# Recognition of a Thioesterase Domain-Containing Protein by a Minibinder

The target is a thioesterase domain-containing protein from Mortierellaceae, possibly one domain of a larger chain. The binder is a helical miniprotein of 86 residues.

Target sequence: MAPQHVENLNNWMQIMVQLTDQPDSNGAKGWYHDCFGRAKVVAADADSATFEYTVEKSDCNLSDNFHGGGIATLMDNLTTAAMFTRERKYFQFAGVSTDLHITYVSAATLGMVLLLECKVVKVGAGLANTTAVLKEKATGRVLATGTHTKFNTDARMSESKL

Starting binder: MSEEFERLTEEADRLLERAAELVQEGKEGELRELLLEVVKDPPRKPFFVAMRLANIMPGKDKGVKAALMKVNTVLVEVAKEYHHHH

Predicted starting complex, target first:
Amino acid sequence: MAPQHVENLNNWMQIMVQLTDQPDSNGAKGWYHDCFGRAKVVAADADSATFEYTVEKSDCNLSDNFHGGGIATLMDNLTTAAMFTRERKYFQFAGVSTDLHITYVSAATLGMVLLLECKVVKVGAGLANTTAVLKEKATGRVLATGTHTKFNTDARMSESKL
Amino acid sequence: MSEEFERLTEEADRLLERAAELVQEGKEGELRELLLEVVKDPPRKPFFVAMRLANIMPGKDKGVKAALMKVNTVLVEVAKEYHHHH
Repeated sequence: MAPQHVENLNNWMQIMVQLTDQPDSNGAKGWYHDCFGRAKVVAADADSATFEYTVEKSDCNLSDNFHGGGIATLMDNLTTAAMFTRERKYFQFAGVSTDLHITYVSAATLGMVLLLECKVVKVGAGLANTTAVLKEKATGRVLATGTHTKFNTDARMSESKL
Repeated sequence: MSEEFERLTEEADRLLERAAELVQEGKEGELRELLLEVVKDPPRKPFFVAMRLANIMPGKDKGVKAALMKVNTVLVEVAKEYHHHH
């Protein structure tokens, strides 16, 4: 693990948060701002990152458990962020998800401090694959696992004409 | 990568290099003028520039990284000001 990877990831996440502050975001803040603004990078290297995230009331269903859709959103965004610990040839833009598979193992409850351990399996010209394991920090207990495949949209973005 | 993507990438990288220099030289007025031209036209140029900024930053030294983060902050500010008036 090298300090520059943590710094790079923190900078990337800050840029994403600031993009959601733009006037034409039309209220998109909640999904990106909460994930990138509240998650803390606690470790990173060239192809992995670990984030800490504390479950708040706004994350929870009526039983005070982290909503399964919220966990999915967290995994979607943070496995994507893990691709940006270093400069890469492909995926200048974050791409779009083609598959997000999550296995929920145990509840994450209000106030619990979580670790999300993300690994970049491959970042290729067309597709990127990542994995994640969500754990309770205090015990190491696995709460959910995920896999995420993204499609590279770089060519599409340049064709939108600036 | 398409030729158009490469051209836009090179243009953005040159712009970002100049913007970072303006930060380091303390020329905020000139920086804001440069970034205003980005946010005016076409509508998607600020997004492309912001994403290039995020992608090139890992390869820069600490001082340039700090300058680029300031560039991003000012870009967001200028975009907000322009949209508010237009």

The target's site includes a helical stretch from Glu7 to Asp21, the loop after it, the region from Phe84 to Ala94, and residues near the C-terminus. All structures and effects on binding here are a computational model's estimates, presumably reasonable but not measured. Mutated residues always belong to the binder, and the partners they touch to the target.

## Leu53→Pro and His83→Asp

Leu53, in binder helix 3, grazes target Ile15, while His83, in helix 4, rests on Pro23. According to the prediction, this variant binds far worse than the starting design. No reliable complex emerges. Proline, lacking an amide hydrogen, may disrupt helix 3, though the aspartate could also contribute.

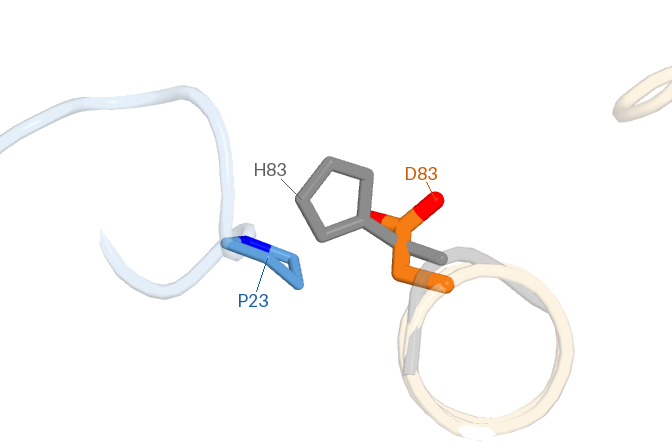
His83→Asp near target Pro23, overlaid on the earlier pose, with the old side chain gray, the new one orange and target residues blue. Here and below, any dashes link polar atoms that lie close in one sampled model; some don't hold up in repeat predictions, and the text doesn't count them.

## Phe5→Leu and Phe48→Ala

Phe5, in helix 1, lies against target Gln92, Phe93, Asp154 and Ser158; Phe48, in helix 3, also meets Phe93. Swapped into the starting design, these mutations impair predicted binding. Leu5 keeps only Asp154, and although Ala48 still reaches Phe93, binder Asn55 loses its hydrogen bond to the Gln92 backbone. Smaller side chains probably cover this aromatic patch less well.

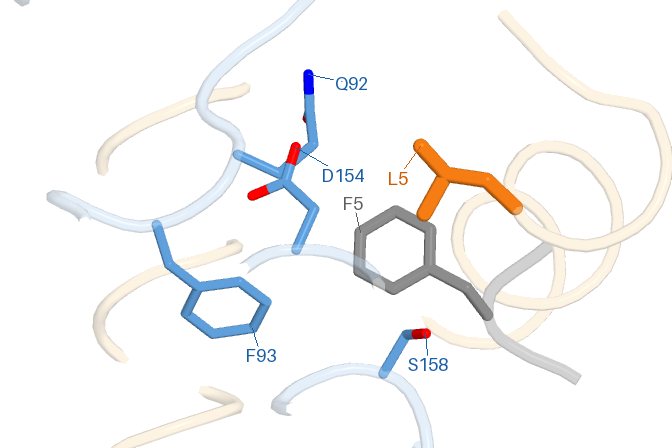
Phe5→Leu beside target Gln92, Phe93, Asp154 and Ser158.

## Phe47→His, Pro58→Tyr and Met69→Arg

Phe47, in helix 3, touches target Leu19, Phe93 and Met157. Loop residue Pro58 meets Asn8, Arg86 and Glu87, and Met69, in helix 4, covers Asn11, Gln14 and Ile15. The mutations leave the binder's modelled hold looser.

Tyr58 adds hydrogen bonds to Arg88 and the Phe84 backbone, but His47 retains only Met157, and Arg69 trades its packing for a hydrogen bond to Asn11. Lost nonpolar contact may outweigh the new bonds.

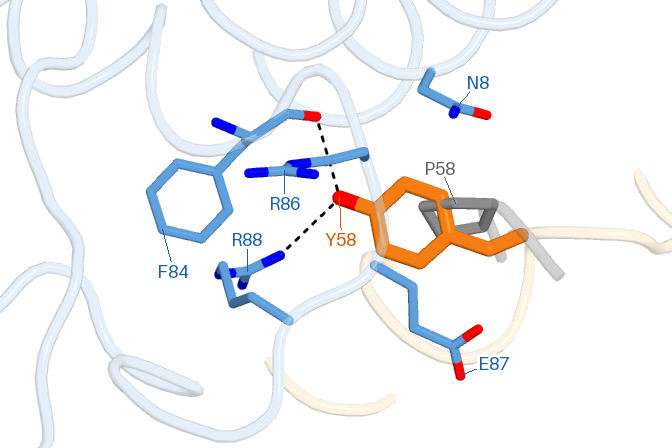
Pro58→Tyr among target Asn8, Phe84, Arg86, Glu87 and Arg88.

## Met51→Arg and Met69→Gln

Met51, in helix 3, sits against target Met16 and Phe93, while Met69 lies along the target helix. We would expect this variant to bind far more weakly than the starting design. The binder shifts, Arg51 meets Phe84 instead, and Gln69 has no lasting partner. A charge is probably hard to accommodate in the hydrophobic patch that Met51 occupies.

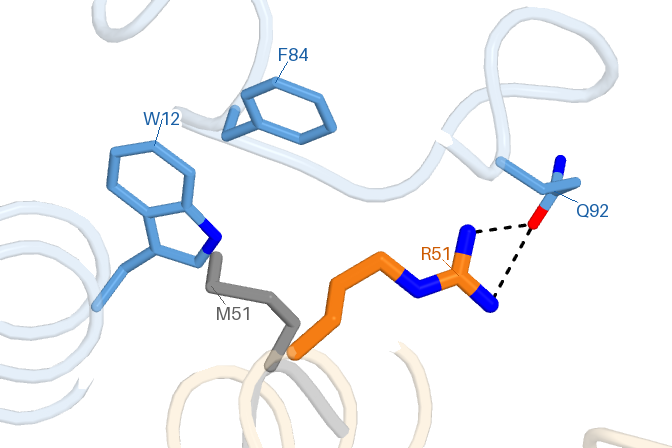
Met51→Arg near target Trp12, Phe84 and Gln92, with the old binder overlaid on the new pose.

## Glu4→Asp, Phe47→Leu and Asn55→Glu

Glu4, in helix 1, brushes target Ser158, and Phe47 touches Leu19, Phe93 and Met157. Asn55, in helix 3, hydrogen-bonds to both the side chain and backbone of Gln92. Given these mutations, the binder is predicted to bind far worse. It adopts no dependable position. Glutamate cannot donate hydrogen bonds as asparagine does, which is one plausible cause.

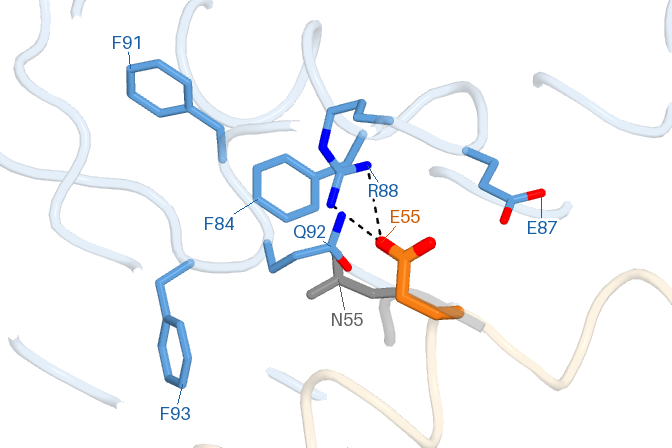
Asn55→Glu near target Glu87, Arg88, Gln92 and Phe93.

## Lys45→Ile, Ala54→Phe and Lys80→Ser

Loop residue Lys45 touches target Leu162; Ala54, in helix 3, skims Trp12 and Ile15; Lys80, in helix 4, meets Asp21 and Pro23. Calculations indicate that these mutations disfavor complex formation. Phe54 reaches Trp12, Ile15, Met16 and Phe84, but binder Phe47 loses Leu19 and binder Met51 loses Met16. The ring may crowd its neighbors, while Ile45 and Ser80 make only glancing contact.

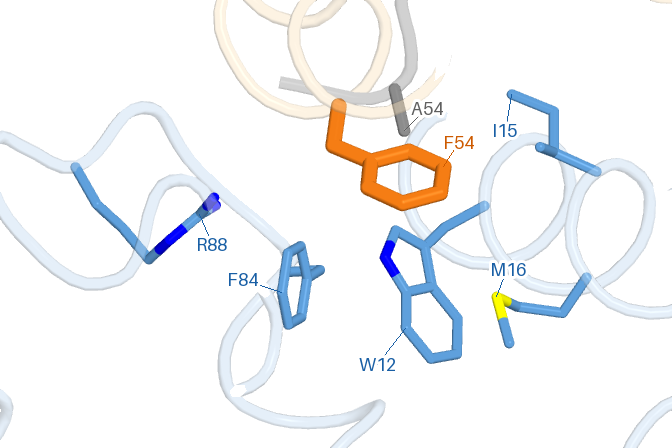
Ala54→Phe among target Trp12, Ile15, Met16 and Phe84.

## Phe5→Tyr, Phe47→His and Pro58→Tyr

Both binder phenylalanines adjoin target Phe93, and Pro58 lies by Asn8, Arg86 and Glu87. The prediction has this variant binding better than the starting design. It becomes the best design so far, and all three mutations carry forward.

Tyr5 touches Phe93 and Ser158, and His47 touches Leu19 and Phe93. Tyr58 hydrogen-bonds to Arg88 and the Phe84 backbone, and binder Asn55 also bonds to Arg88. These polar links may explain the gain. Since His47 and Tyr58 fare worse alongside Arg69, keeping Met69, adding Tyr5, or both appear to matter.

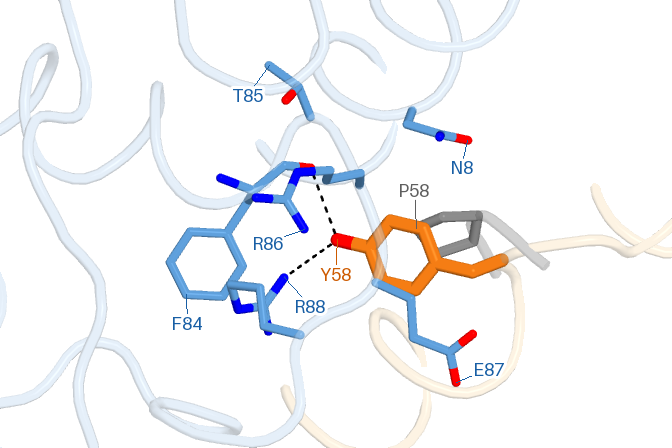
Pro58→Tyr beside target Asn8 and Phe84 through Arg88.

## Tyr5→Ala, Ala50→Phe and Leu53→Tyr

Tyr5 contacts target Phe93 and Ser158; in helix 3, Ala50 meets Leu19 and Leu53 meets Ile15. Introduced into the best design so far, the mutations severely impair computed binding. No trustworthy arrangement results. Two added rings may not fit against the target helix, and Ala5 removes an aromatic surface.

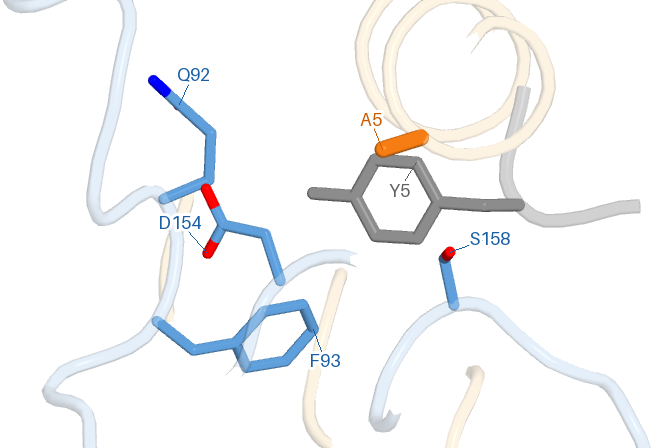
Tyr5→Ala beside target Gln92, Phe93, Asp154 and Ser158.

## Pro43→Val and Met57→Val

Loop residue Pro43 has no persistent partner, whereas Met57, in helix 3, rests on target Asn11. The pair leaves the predicted grip much looser. Val43 stays unengaged, Val57 scarcely reaches Asn11, and hydrogen bonds from binder Asn55 to Gln92 and binder Lys65 to Asn8 disappear. Short, β-branched valine may lack the reach and helical preference needed at position 57.

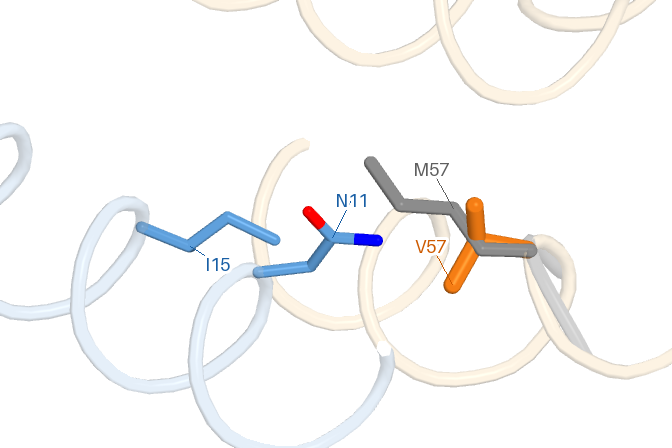
Met57→Val near target Asn11 and Ile15.

## Ala54→Arg, Met57→Val and Lys80→Glu

Ala54 lies just within reach of target Trp12 and Ile15, Met57 contacts Asn11, and Lys80 forms a salt bridge with Asp21. Expected binding is far weaker than for the best design so far. The binder cannot be placed with confidence. Arginine facing nonpolar residues, shortening at position 57 and repulsion between Glu80 and target Asp21 could each contribute.

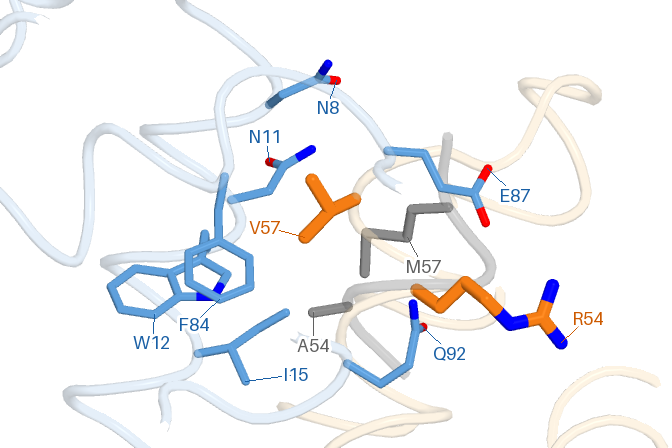
Met57→Val and Ala54→Arg near target Asn11, Trp12, Ile15 and Phe84.

## Phe48→Ile and Tyr58→Trp

Phe48 touches target Phe93, and Tyr58 bonds to Arg88 and the Phe84 backbone. With these mutations, the modelled binder will likely bind far worse. Ile48 still meets Phe93. Trp58 spreads onto His5 and Thr85 and hydrogen-bonds to Glu87, but lacks tyrosine's bonds. A broader ring may be no substitute for a well-placed hydroxyl, although losing the ring at position 48 could matter too.

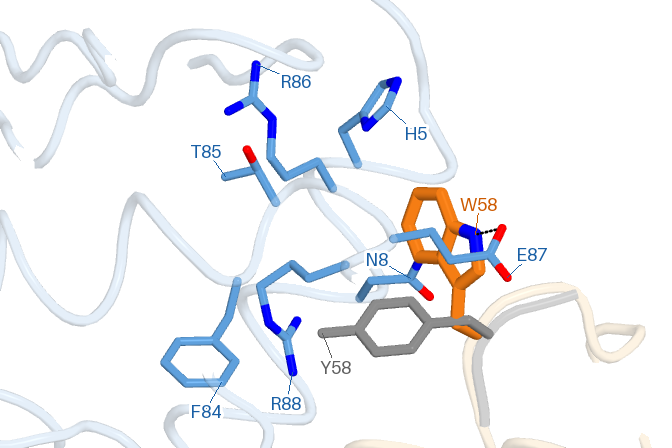
Tyr58→Trp beside target His5, Asn8 and Phe84 through Arg88.

## Pro43→Val and His47→Thr

Pro43 has no stable target contact, while His47 lies against Leu19 and Phe93. In the calculations, this pair favors complex formation, and both mutations join the best design so far. Val43 only brushes Leu162, and Thr47 only brushes Leu19 and Phe93, so contacts do not explain the gain. The tolerance of Val43 here points toward Val57 as the liability in their earlier pairing.

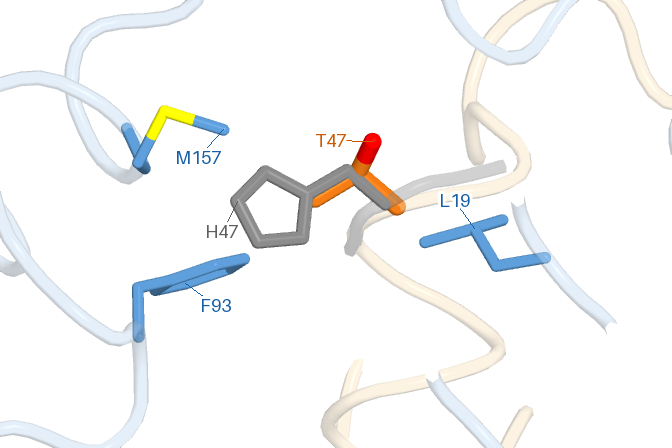
His47→Thr near target Leu19, Phe93 and Met157.

## Pro46→Asp, Ala54→Arg and Lys80→Glu

Pro46, in helix 3, lightly touches target Leu19 and Gln22; Ala54 skims Trp12 and Ile15; Lys80 rests on Asp21. According to the prediction, this variant binds far worse than the best design so far. No convincing complex forms. Burying arginine and bringing like charges together are again plausible costs, this time with binder Met57 intact.

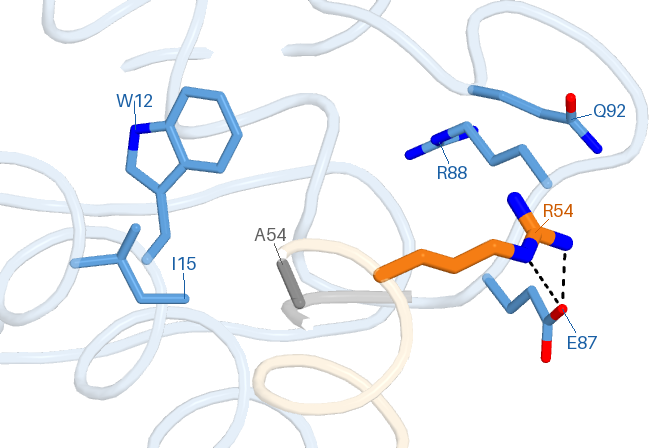
Ala54→Arg among target Trp12, Ile15, Glu87, Arg88 and Gln92.

## Met51→Arg, Ala79→Val and Lys80→Glu

Met51 contacts target Met16 and Phe93; in helix 4, Ala79 grazes Gln22 and Pro23, and Lys80 meets Asp21. Placed in the best design so far, these mutations sharply reduce predicted binding. The binder's position is uncertain. The result fits a hydrophobic requirement at position 51, but Glu80 offers a competing explanation.

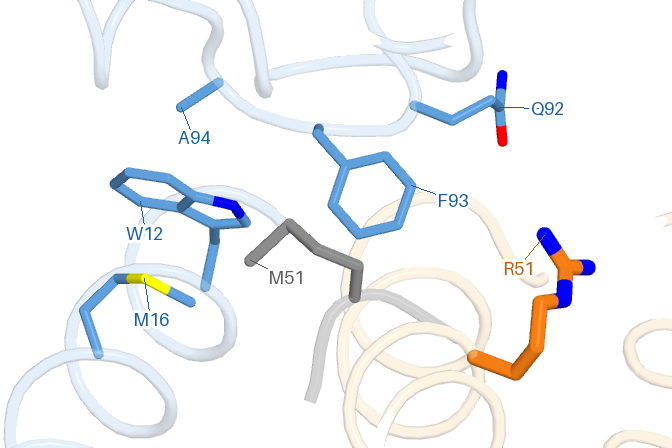
Met51→Arg near target Trp12, Met16 and Phe93, overlaid on the earlier pose.

## Met57→Val and Asn72→Leu

Met57 lies on target Asn11, and Asn72, in helix 4, hydrogen-bonds to Gln18. The mutations leave the computed hold far looser. Leu72 contacts Ile15 and Gln18 without that bond, and Val57 again hardly reaches Asn11. Binder Met51 loses Met16, and binder Lys65 again loses its bond to Asn8, suggesting that Val57 unsettles nearby interactions.

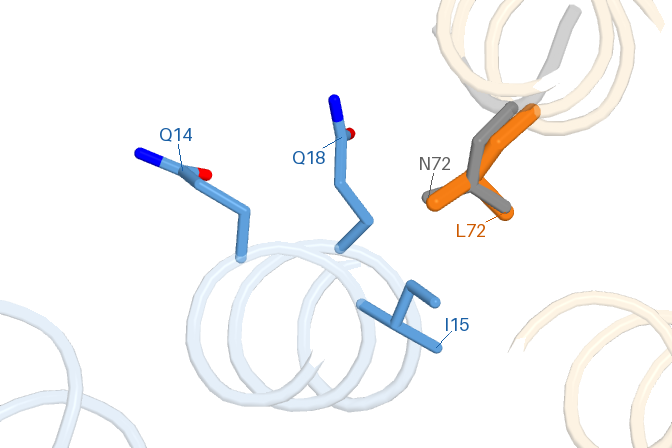
Asn72→Leu beside target Gln14, Ile15 and Gln18.

## Val76→Tyr and Lys80→Met

In helix 4, Val76 nestles against target Gln18, Asp21 and Gln22, and Lys80 touches Asp21. We would expect much weaker binding than for the best design so far. Tyr76 keeps only Asp21, Met80 moves to Pro23, and hydrogen bonds from binder Thr73 to Gln18 and binder Asn55 to Gln92 vanish. Excess bulk, loss of positive charge, or both may be responsible.

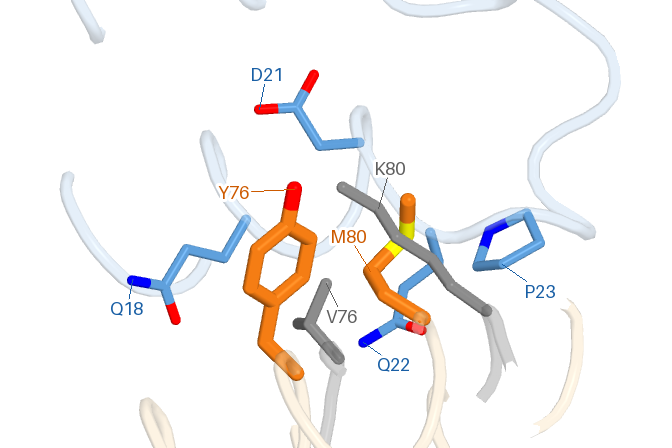
Val76→Tyr and Lys80→Met near target Gln18, Asp21, Gln22 and Pro23.

## What the target asks of a binder

The best design overall carries Phe5→Tyr, Pro43→Val, Phe47→Thr and Pro58→Tyr. It is predicted to bind far better than the starting design, with a confidently modelled interface.

Final binder: MSEEYERLTEEADRLLERAAELVQEGKEGELRELLLEVVKDPVRKPTFVAMRLANIMYGKDKGVKAALMKVNTVLVEVAKEYHHHH

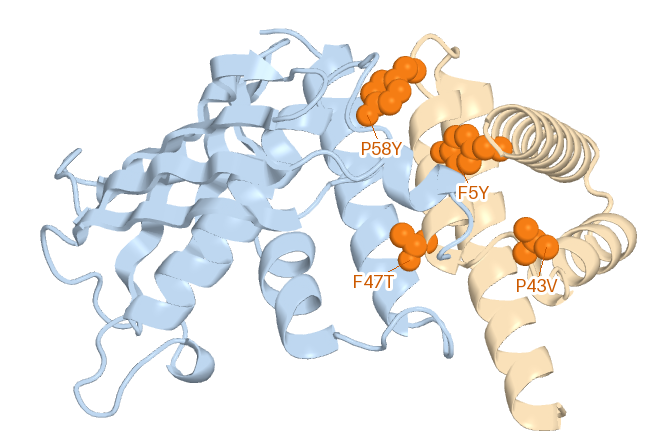
The final complex, with the target pale blue, the binder pale orange and side chains that differ from the start as orange spheres.

Because every variant combines mutations, preferences at single positions remain inferences. The predictions favor aromatic binder residues at positions 5 and 48 and methionine at 51 around target Phe93, while position 47 needs no ring. Against the target helix, they favor small Ala50 and Ala54 with nonpolar Leu53, Met57 and Met69.

Around this core, the favored partners are polar. Binder Tyr58 bonds to target Arg88 and the Phe84 backbone, binder Asn55 to Arg88 and Gln92, and binder Asn72 and Thr73 to Gln18. Binder Lys65 pairs with target Glu7, while compact Val76 and positive Lys80 face target Asp21.

The predictions argue against combinations containing proline at binder position 53, arginine at 51, 54 or 69, valine at 57, tryptophan at 58, glutamate at 55 or 80, or large rings at 50, 53, 54 or 76. They favor preserving existing packing and hydrogen bonds over simply adding bulk.